# Swap by swap: a minibinder against single-stranded DNA-binding protein

The target was single-stranded DNA-binding protein from Gammaproteobacteria.

Target sequence: MHIIKGTVLGVVDKGEPDKRWAIVALQTSAKDRDGFDVTTTVKARVFGDSIKNGLHNPYRQQVGVEVFMPVTCEVNDRYHNIDYLLAGTPLRLQEVRPQPAPNPAATAQQKAAGAN

Starting binder sequence: SLYMQILRSVRFLAEPVKKSGEPDLPFTVHDGSRIREVTAEELIKESPPKYREKALEYFRKLLSQ

Modelled complex:
């Protein structure tokens, strides 16, 4: 089973009203070989039963929070890439104290506002 | 390299013939540059102590699907 570990950047709604889909974006963190932090944006697409069941919606409430995000992986042999497909709701990995929305929420708000 | 790591995980570790006495590695964790095979117990330890019971239930449901 595949799981992405990262901090939620936001949810972006896509498509037309009759063909909705979404992207859930996480910021991941790793160390390079010298021990310095390297951050990457990882995106999971939300289609089919996942969009129908709203599995992406709880991620809107976890912006700025580190989570586990379950995914399935589709391997594209032609383009040598991996498509992540959302497979579950988030599991929170950190305690979040009640506080105003952080800068990541403002960024997610900008992405969501693009759906106007 | 990440593509090759995931490809191996999806296509070769999809039939994990585990040697006797070795830990079961049911999860593959992606951090955007590398993947790692972990047990449910290792994943639970990454959760805050007060969320670990919730994490145990979460992973149990994922494995039962």
């Amino acid at each position: 089973m595949h799981i992405i570990k990262g901090t939620v950047l936001g949810v972006v709604d896509k498509g037309e009203p009759d063909k909705r889909w979404a992207i859930v974006a996480l910021q991941t963190s790793a160390k390079d070989r010298d021990g310095f932090d390297v951050t990457t944006t990882v995106k999971a697409r939300v289609f089919g039963d996942s969009i129908k069941n709203g599995l992406h919606n709880p991620y809107r409430q976890q912006v700025g929070v580190e989570v586990f995000m379950p995914v399935t992986c589709e391997v594209n042999d032609r383009y040598h890439n991996i498509d992540y497909l959302l497979a579950g709701t988030p599991l929170r990995l950190q305690e979040v104290r009640p506080q105003p929305a952080p800068n990541p929420a403002a960024t997610a708000q900008q992405k969501a506002a693009g759906a106007n | 390299s990440l593509y090759m790591q995931i490809l191996r995980s999806v296509r070769f570790l999809a039939e994990p013939v585990k040697k006797s006495g070795e830990p079961d590695l049911p999860f593959t964790v992606h951090d955007g540059s590398r993947i790692r095979e972990v047990t449910a117990e290792e994943l639970i330890k990454e959760s805050p102590p007060k969320y670990r019971e919730k994490a145990l239930e979460y992973f149990r449901k994922l494995l039962s699907q």

All structures were computed, and each change in binding reflects how a model scored the interface, not a measurement.

## L25M/H30I

The binder's Leu25 lay in a loop without a consistent partner. Its His30, in strand 1, packed against target His2, Ile4 and Tyr84, hydrogen-bonded to His2 and Tyr84, and paired its backbone with Ile3 and Lys5.

Predicted affinity increased over the starting design, and this variant became the baseline. Ile30 gave up the side-chain hydrogen bonds but kept the packing and pairing, while binder Ser9 gained a hydrogen bond to target His2. Isoleucine favors strands and may have suited this partly nonpolar surface, though its effect was not separated from that of Met25, which had no steady contact.

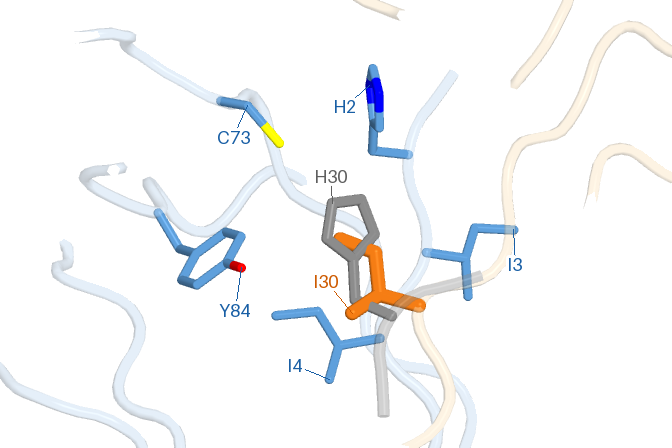
H30I beside target His2, Ile4 and Tyr84, with the old side chain gray, the new one orange and target residues blue. Only one of the repeated predictions is pictured each time, with dashes for its possible hydrogen bonds; the text counts only contacts that most of the models share.

## F27N/L43F

Binder Phe27, in strand 1, rested on target Met1 and Ile3, while binder Leu43, in helix 2, lay against target Phe68.

The variant was far less likely to bind, by the model, and was dropped. It could not be placed reliably on the target. Polar asparagine may have covered the hydrophobic patch poorly, or phenylalanine may have crowded position 43.

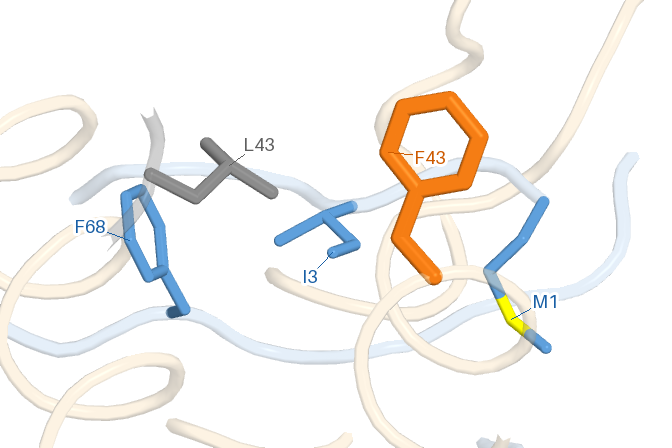
L43F laid onto the earlier pose, near target Met1, Ile3 and Phe68.

## R11I

In the binder's first helix, Arg11 leaned on target Val75 and formed a salt bridge with Asp77.

Predicted affinity decreased sharply, so arginine stayed. No trustworthy arrangement of the complex emerged. Isoleucine is shorter and uncharged, which suggests that this pose depended on arginine's reach or charge.

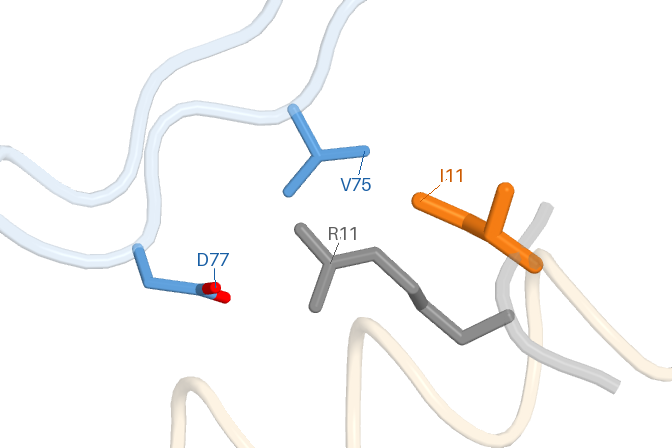
R11I superimposed on the earlier pose, with target Val75 and Asp77.

## T28L

The binder's Thr28, in strand 1, made backbone hydrogen bonds with target Met1 and Ile3 and packed against His2.

This variant was inferior by the score and was set aside. Leu28 preserved those contacts. Elsewhere, binder Arg11 lost its salt bridge to target Asp77 and binder Val10 left target Val75, while binder Tyr3 gained a hydrogen bond to Asp77. These changes offered no clear explanation, although leucine's weaker preference for strands may have contributed.

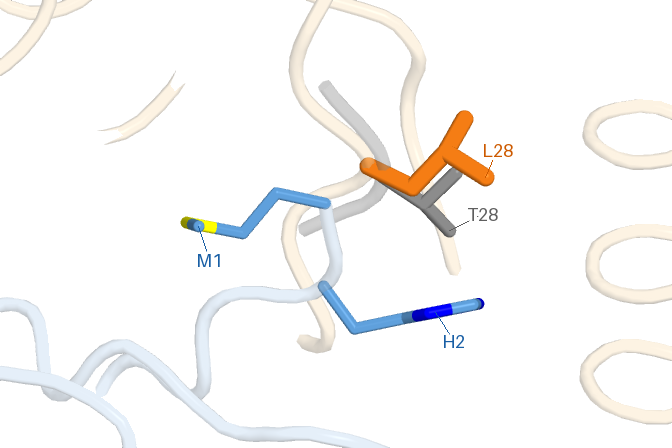
T28L next to target Met1 and His2.

## I30H/Y58L

One swap restored histidine at binder position 30, where isoleucine touched target His2, Ile4 and Tyr84. The other replaced Tyr58 of helix 3, which contacted target Pro70, Thr89, Pro90 and Leu91 and hydrogen-bonded to the Thr89 backbone.

Predicted affinity was much lower, and the baseline held. The binder's placement became uncertain. Because the starting design had docked with His30, losing the broad tyrosine ring and its hydroxyl seems the likelier cause, but Y58L was never tested alone.

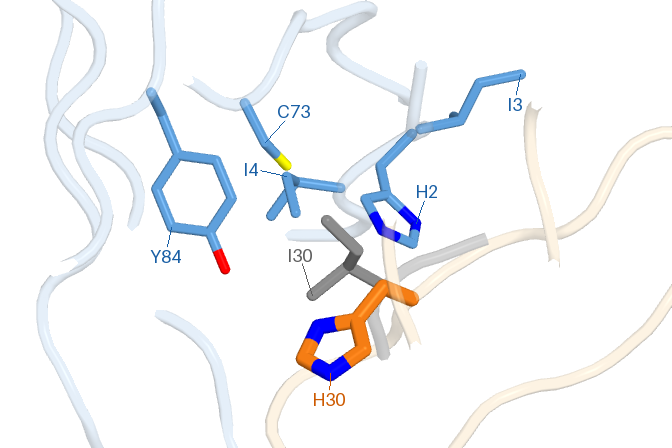
I30H among target His2, Ile4 and Tyr84.

## E46T

Glu46, in the binder's second helix, formed a salt bridge with target Lys5 and lay against Phe68.

By the model, binding became far less likely, and glutamate was retained. Thr46 only grazed target Leu93. Binder Pro26 also lost its backbone bond to target Met1, and binder Tyr58 came away from target Pro90. A short, neutral side chain probably could not replace either the charge pairing or the packing.

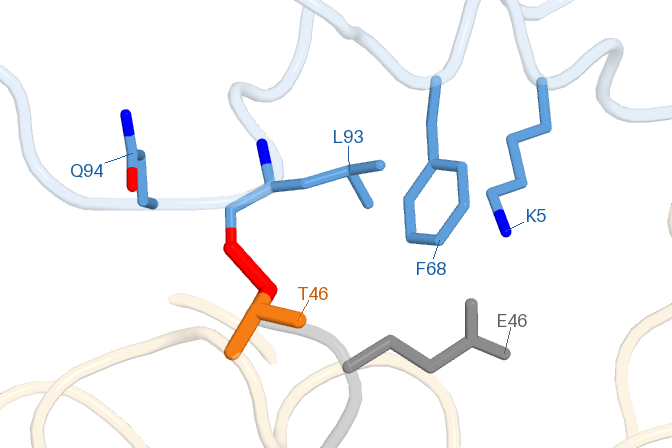
E46T with target Lys5, Phe68 and Leu93.

## G32A/K50Q

The binder's loop residue Gly32 brushed target Thr28, Ser29 and Ala30. Its Lys50, in helix 3, packed against target Glu95.

The pair proved far inferior by the score and was discarded. The model found no dependable pose, leaving the cause open. Glycine permits backbone angles that alanine disfavors, so the loop may have been strained, and glutamine also removed a positive charge near an acidic partner.

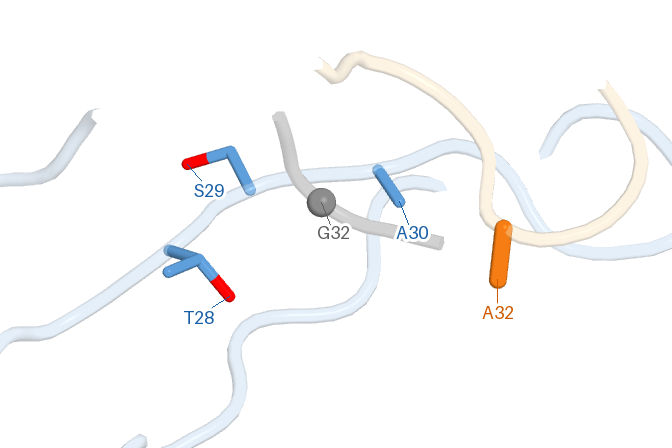
G32A laid onto the earlier pose, beside target Thr28, Ser29 and Ala30.

## Y3W

Near the start of helix 1, binder Tyr3 sat against target Val75, His80, Asn81 and Ile82.

Tryptophan lowered predicted affinity and was not kept. It stayed on target His80, Asn81 and Ile82 but left Val75. Binder Ile6 lost target Cys73 and Tyr84, and the salt bridge from binder Arg11 disappeared, suggesting that the larger ring nudged the helix.

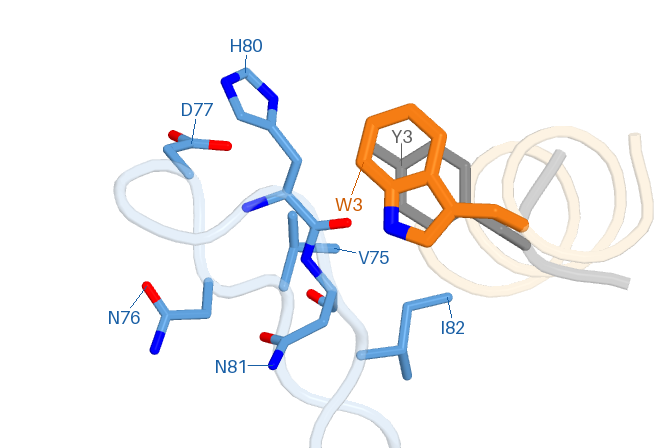
Y3W against target Val75, His80, Asn81 and Ile82.

## R36F/L43F

Binder Arg36, in strand 2, sat close to another positive charge, target Lys5. Binder Leu43 touched target Phe68.

Predicted affinity decreased steeply, leaving the baseline in place. Phe36 found no lasting partner, while Phe43 reached target Phe68, Leu91 and Leu93. The binder shifted, and its Tyr3 lost target Val75, His80 and Asn81. Extra bulk at position 43 may have forced an unfavorable fit, though either swap could have been responsible. Removing an apparent charge repulsion was not enough to offset the cost.

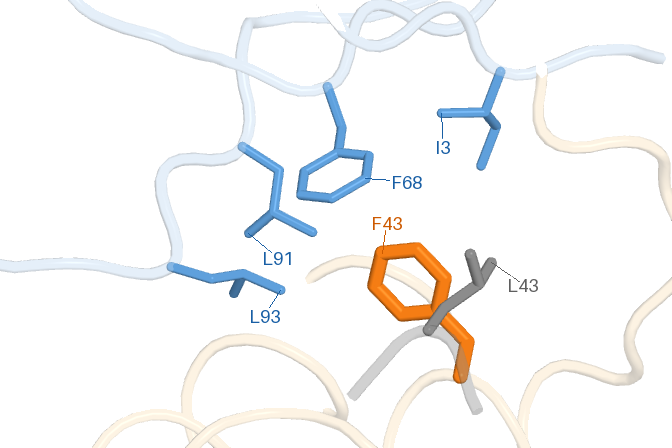
L43F with target Phe68, Leu91 and Leu93.

## L43W

Here the binder's Leu43, the helix 2 neighbor of target Phe68, was swapped on its own.

The variant was much less likely to bind, by the model, and leucine remained. No convincing docked structure was found. Together with the two phenylalanine variants, this suggested that the position had little room for an aromatic ring, despite its hydrophobic surroundings.

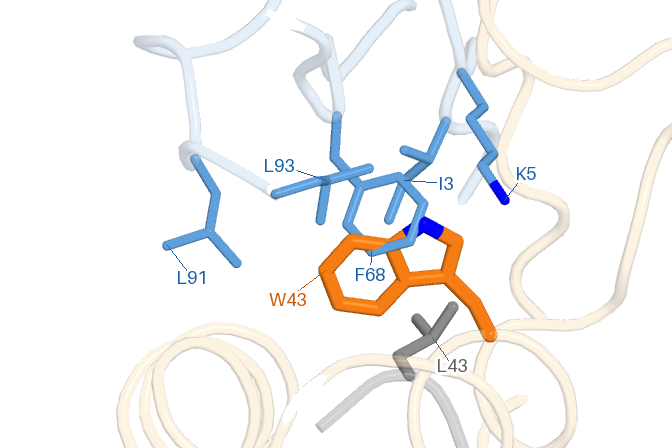
L43W superimposed on the earlier pose, near target Phe68, Leu91 and Leu93.

## T28S

This swap trimmed a methyl group from binder Thr28, which touched target His2 and paired with the backbone of Met1 and Ile3.

Predicted affinity was essentially unchanged, so the baseline kept threonine. Ser28 made the same contacts, implying that the methyl group was dispensable. Binder Val10 and Arg11 lost the same interactions as in T28L, so those losses alone were unlikely to explain leucine's penalty.

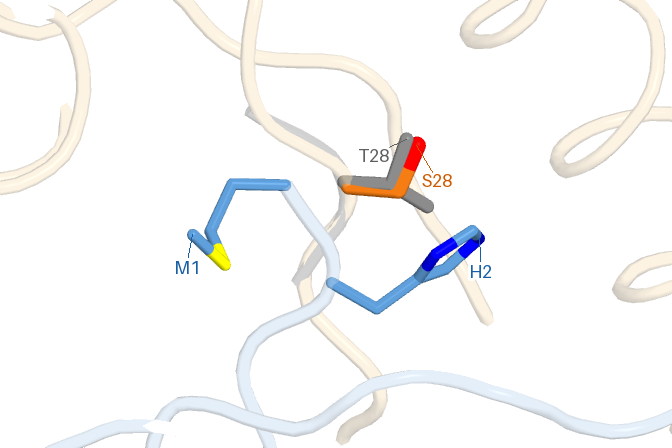
T28S alongside target Met1 and His2.

## S47V

Ser47, in the loop between the binder's second and third helices, made only glancing contact with target Leu91 and Leu93.

Valine was superior by the score and joined the baseline. It lightly touched the same leucines and target Phe68, while binder Phe59 lost contact with target Ile3. Removing a hydroxyl beside this oily patch may have helped, but such faint contacts did not fully account for the gain.

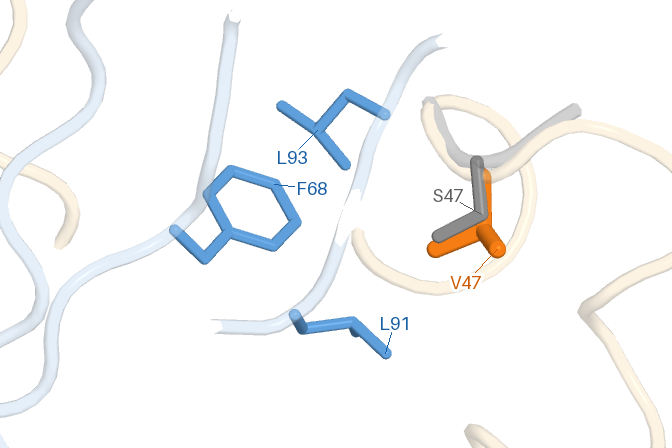
S47V facing target Phe68, Leu91 and Leu93.

## I30W/Y51K

Binder Ile30 covered target His2, Ile4 and Tyr84, and binder Tyr51, in helix 3, rested against target Arg92 and Glu95.

Predicted affinity was lower, and neither swap was carried forward. Trp30 kept the backbone pairing and target Ile4 but traded His2 and Tyr84 for Thr40 and Val42. Lys51 made no consistent contact. The indole may have been too large for isoleucine's niche, or the lost tyrosine packing may have mattered more.

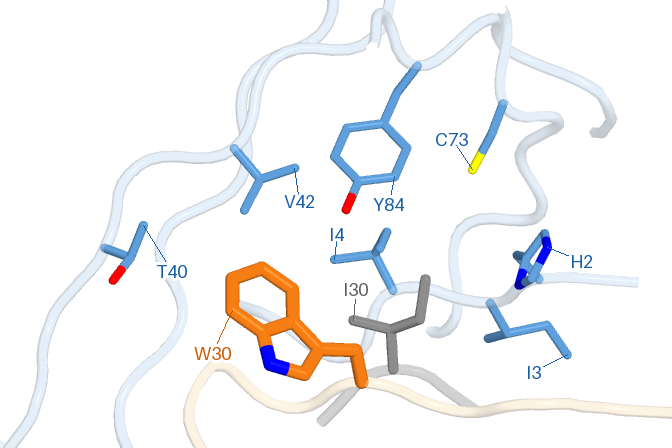
I30W amid target His2, Ile4, Thr40, Val42 and Tyr84.

## Y3F/K45E

The binder's Tyr3 packed against target Val75, His80, Asn81 and Ile82, whereas its Lys45, in helix 2, had no regular partner.

By the model, this variant was less likely to bind, and the baseline stood. Phe3 kept the same neighbors, Glu45 stayed unengaged, and binder Ile6 lost target Tyr84. The contacts did not reveal whether the missing hydroxyl or the charge reversal caused the decline.

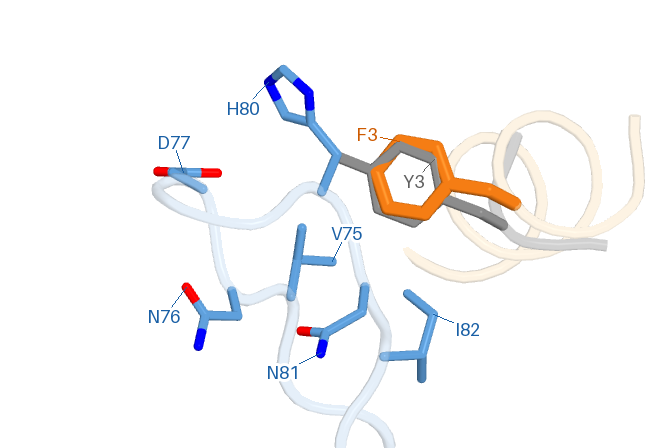
Y3F near target Val75, His80, Asn81 and Ile82.

## S9A/P16E

Both swaps fell in the binder's first helix. Ser9 hydrogen-bonded to target His2, and Pro16 had no stable contact with the target.

Predicted affinity was higher, and the variant became the baseline. The pose shifted, with Ala9 now against target Leu91 and Leu93 and Glu16 against target Met1. Binder Leu2 reached target Gln94 and Glu95, binder Gln5 met target Arg92, and binder Tyr3 left target Val75, His80 and Asn81. Both new residues favor helices more than those they replaced, and alanine suits a leucine-rich surface. Together they may have helped helix 1 settle on a different patch, but neither can be credited alone.

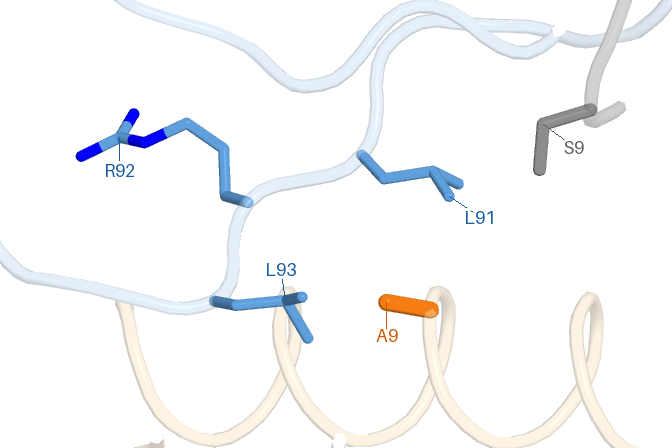
S9A with the old binder laid onto the new pose, beside target Leu91, Arg92 and Leu93.

## V47A

In the shifted pose, the binder's loop residue Val47 lay against target Leu93.

The variant was about level by the score, and valine stayed. Ala47 merely skimmed Leu93, so close packing here seemed unnecessary in this pose. Being nonpolar may have counted for more than size.

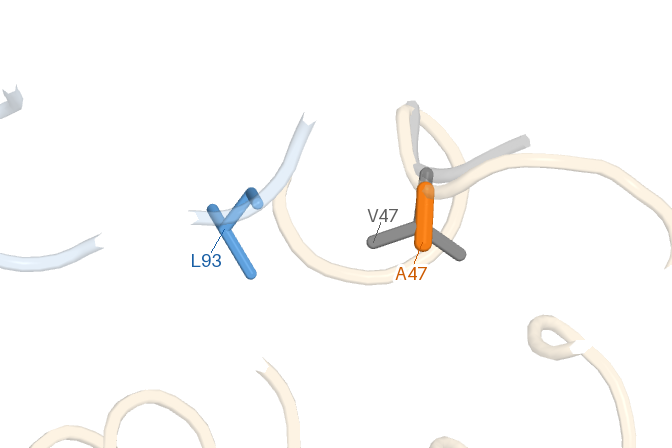
V47A beside target Leu93.

## T28I

Binder Thr28 still paired with the backbone of target Met1 and Ile3 and touched His2.

Predicted affinity hardly moved, and the swap was not adopted. Ile28 maintained those contacts, and binder Pro48 picked up target Glu95. With serine also tolerated, this position probably worked mainly through its backbone. Isoleucine shares threonine's strand-friendly branching, which leucine lacks, although leucine was tested in the earlier pose.

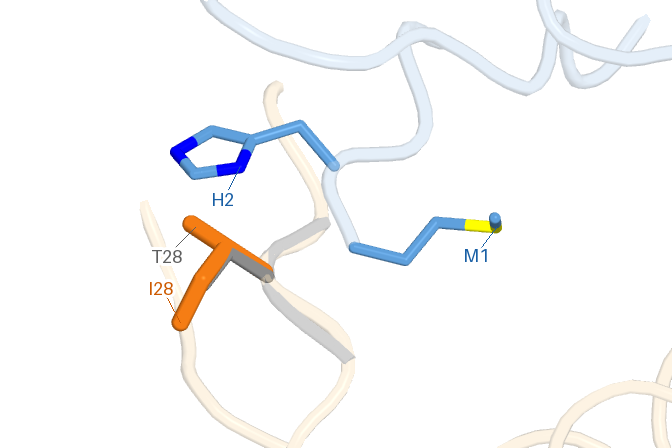
T28I with target Met1 and His2.

## G32I/L43Y

The binder's Gly32 lay at the fringe of target Thr28 and Ser29, and its Leu43 now packed against target Leu93.

A large decrease in predicted affinity followed, and both swaps were rejected. The model could not settle on a credible complex. Loop strain and aromatic crowding were both plausible, in keeping with earlier variants at these positions, but their effects could not be separated.

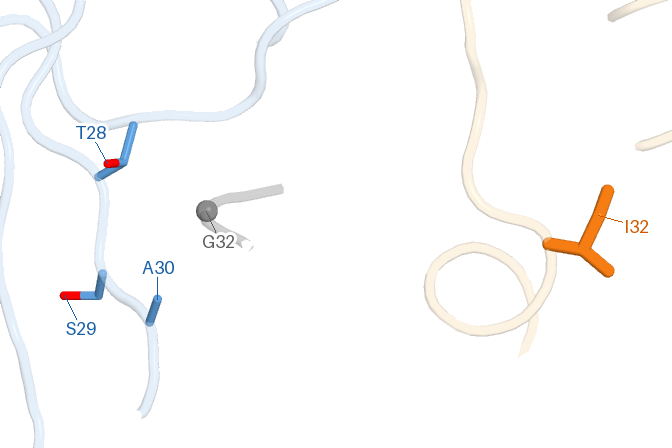
G32I laid onto the earlier pose, near target Thr28, Ser29 and Ala30.

## The final design: S9A/P16E/L25M/H30I/S47V

The best design overall was the baseline established by S9A/P16E, which also carried L25M/H30I and S47V. It was far superior to the start by the score, and its interface was predicted with confidence.

Final binder sequence: SLYMQILRAVRFLAEEVKKSGEPDMPFTVIDGSRIREVTAEELIKEVPPKYREKALEYFRKLLSQ

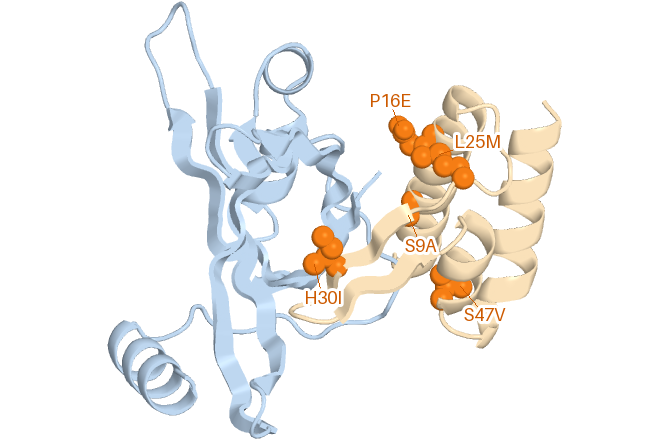
The whole final complex, with the target pale blue, the binder pale orange and side chains that differ from the start as orange spheres.

## What this target wants from a binder

The predictions favored a binder strand paired with the target's N-terminal strand, through backbone bonds from positions 28 and 30 to target Met1, Ile3 and Lys5. Hydrophobic side chains accompanied that pairing, with binder Phe27 on target Met1 and Ile3, binder Val29 on target Phe68, and binder Ile30 on target His2, Ile4 and Tyr84. Binder Asp31 supplied a negative charge for target Lys5. Position 28 accepted threonine, serine or isoleucine, but fared worse with leucine.

They also favored small or aliphatic side chains around target Leu91 and Leu93, provided by binder Ile6, Ala9, Leu43 and Val47, with alanine tolerated at 47. Along helix 1, binder Phe12 covered target Pro70 and Leu91, while Leu2, Gln5 and Glu16 extended the contact surface.

The predictions argued against aromatic rings at binder position 43 and, less certainly because the swaps came in pairs, against replacing Gly32, Phe27 or Tyr58 or putting tryptophan at 30. In the earlier pose, removing the charged side chain of binder Arg11 or Glu46 was very costly, and enlarging Tyr3 also hurt. None of those three was among the final contacts, so those cautions may depend on the pose.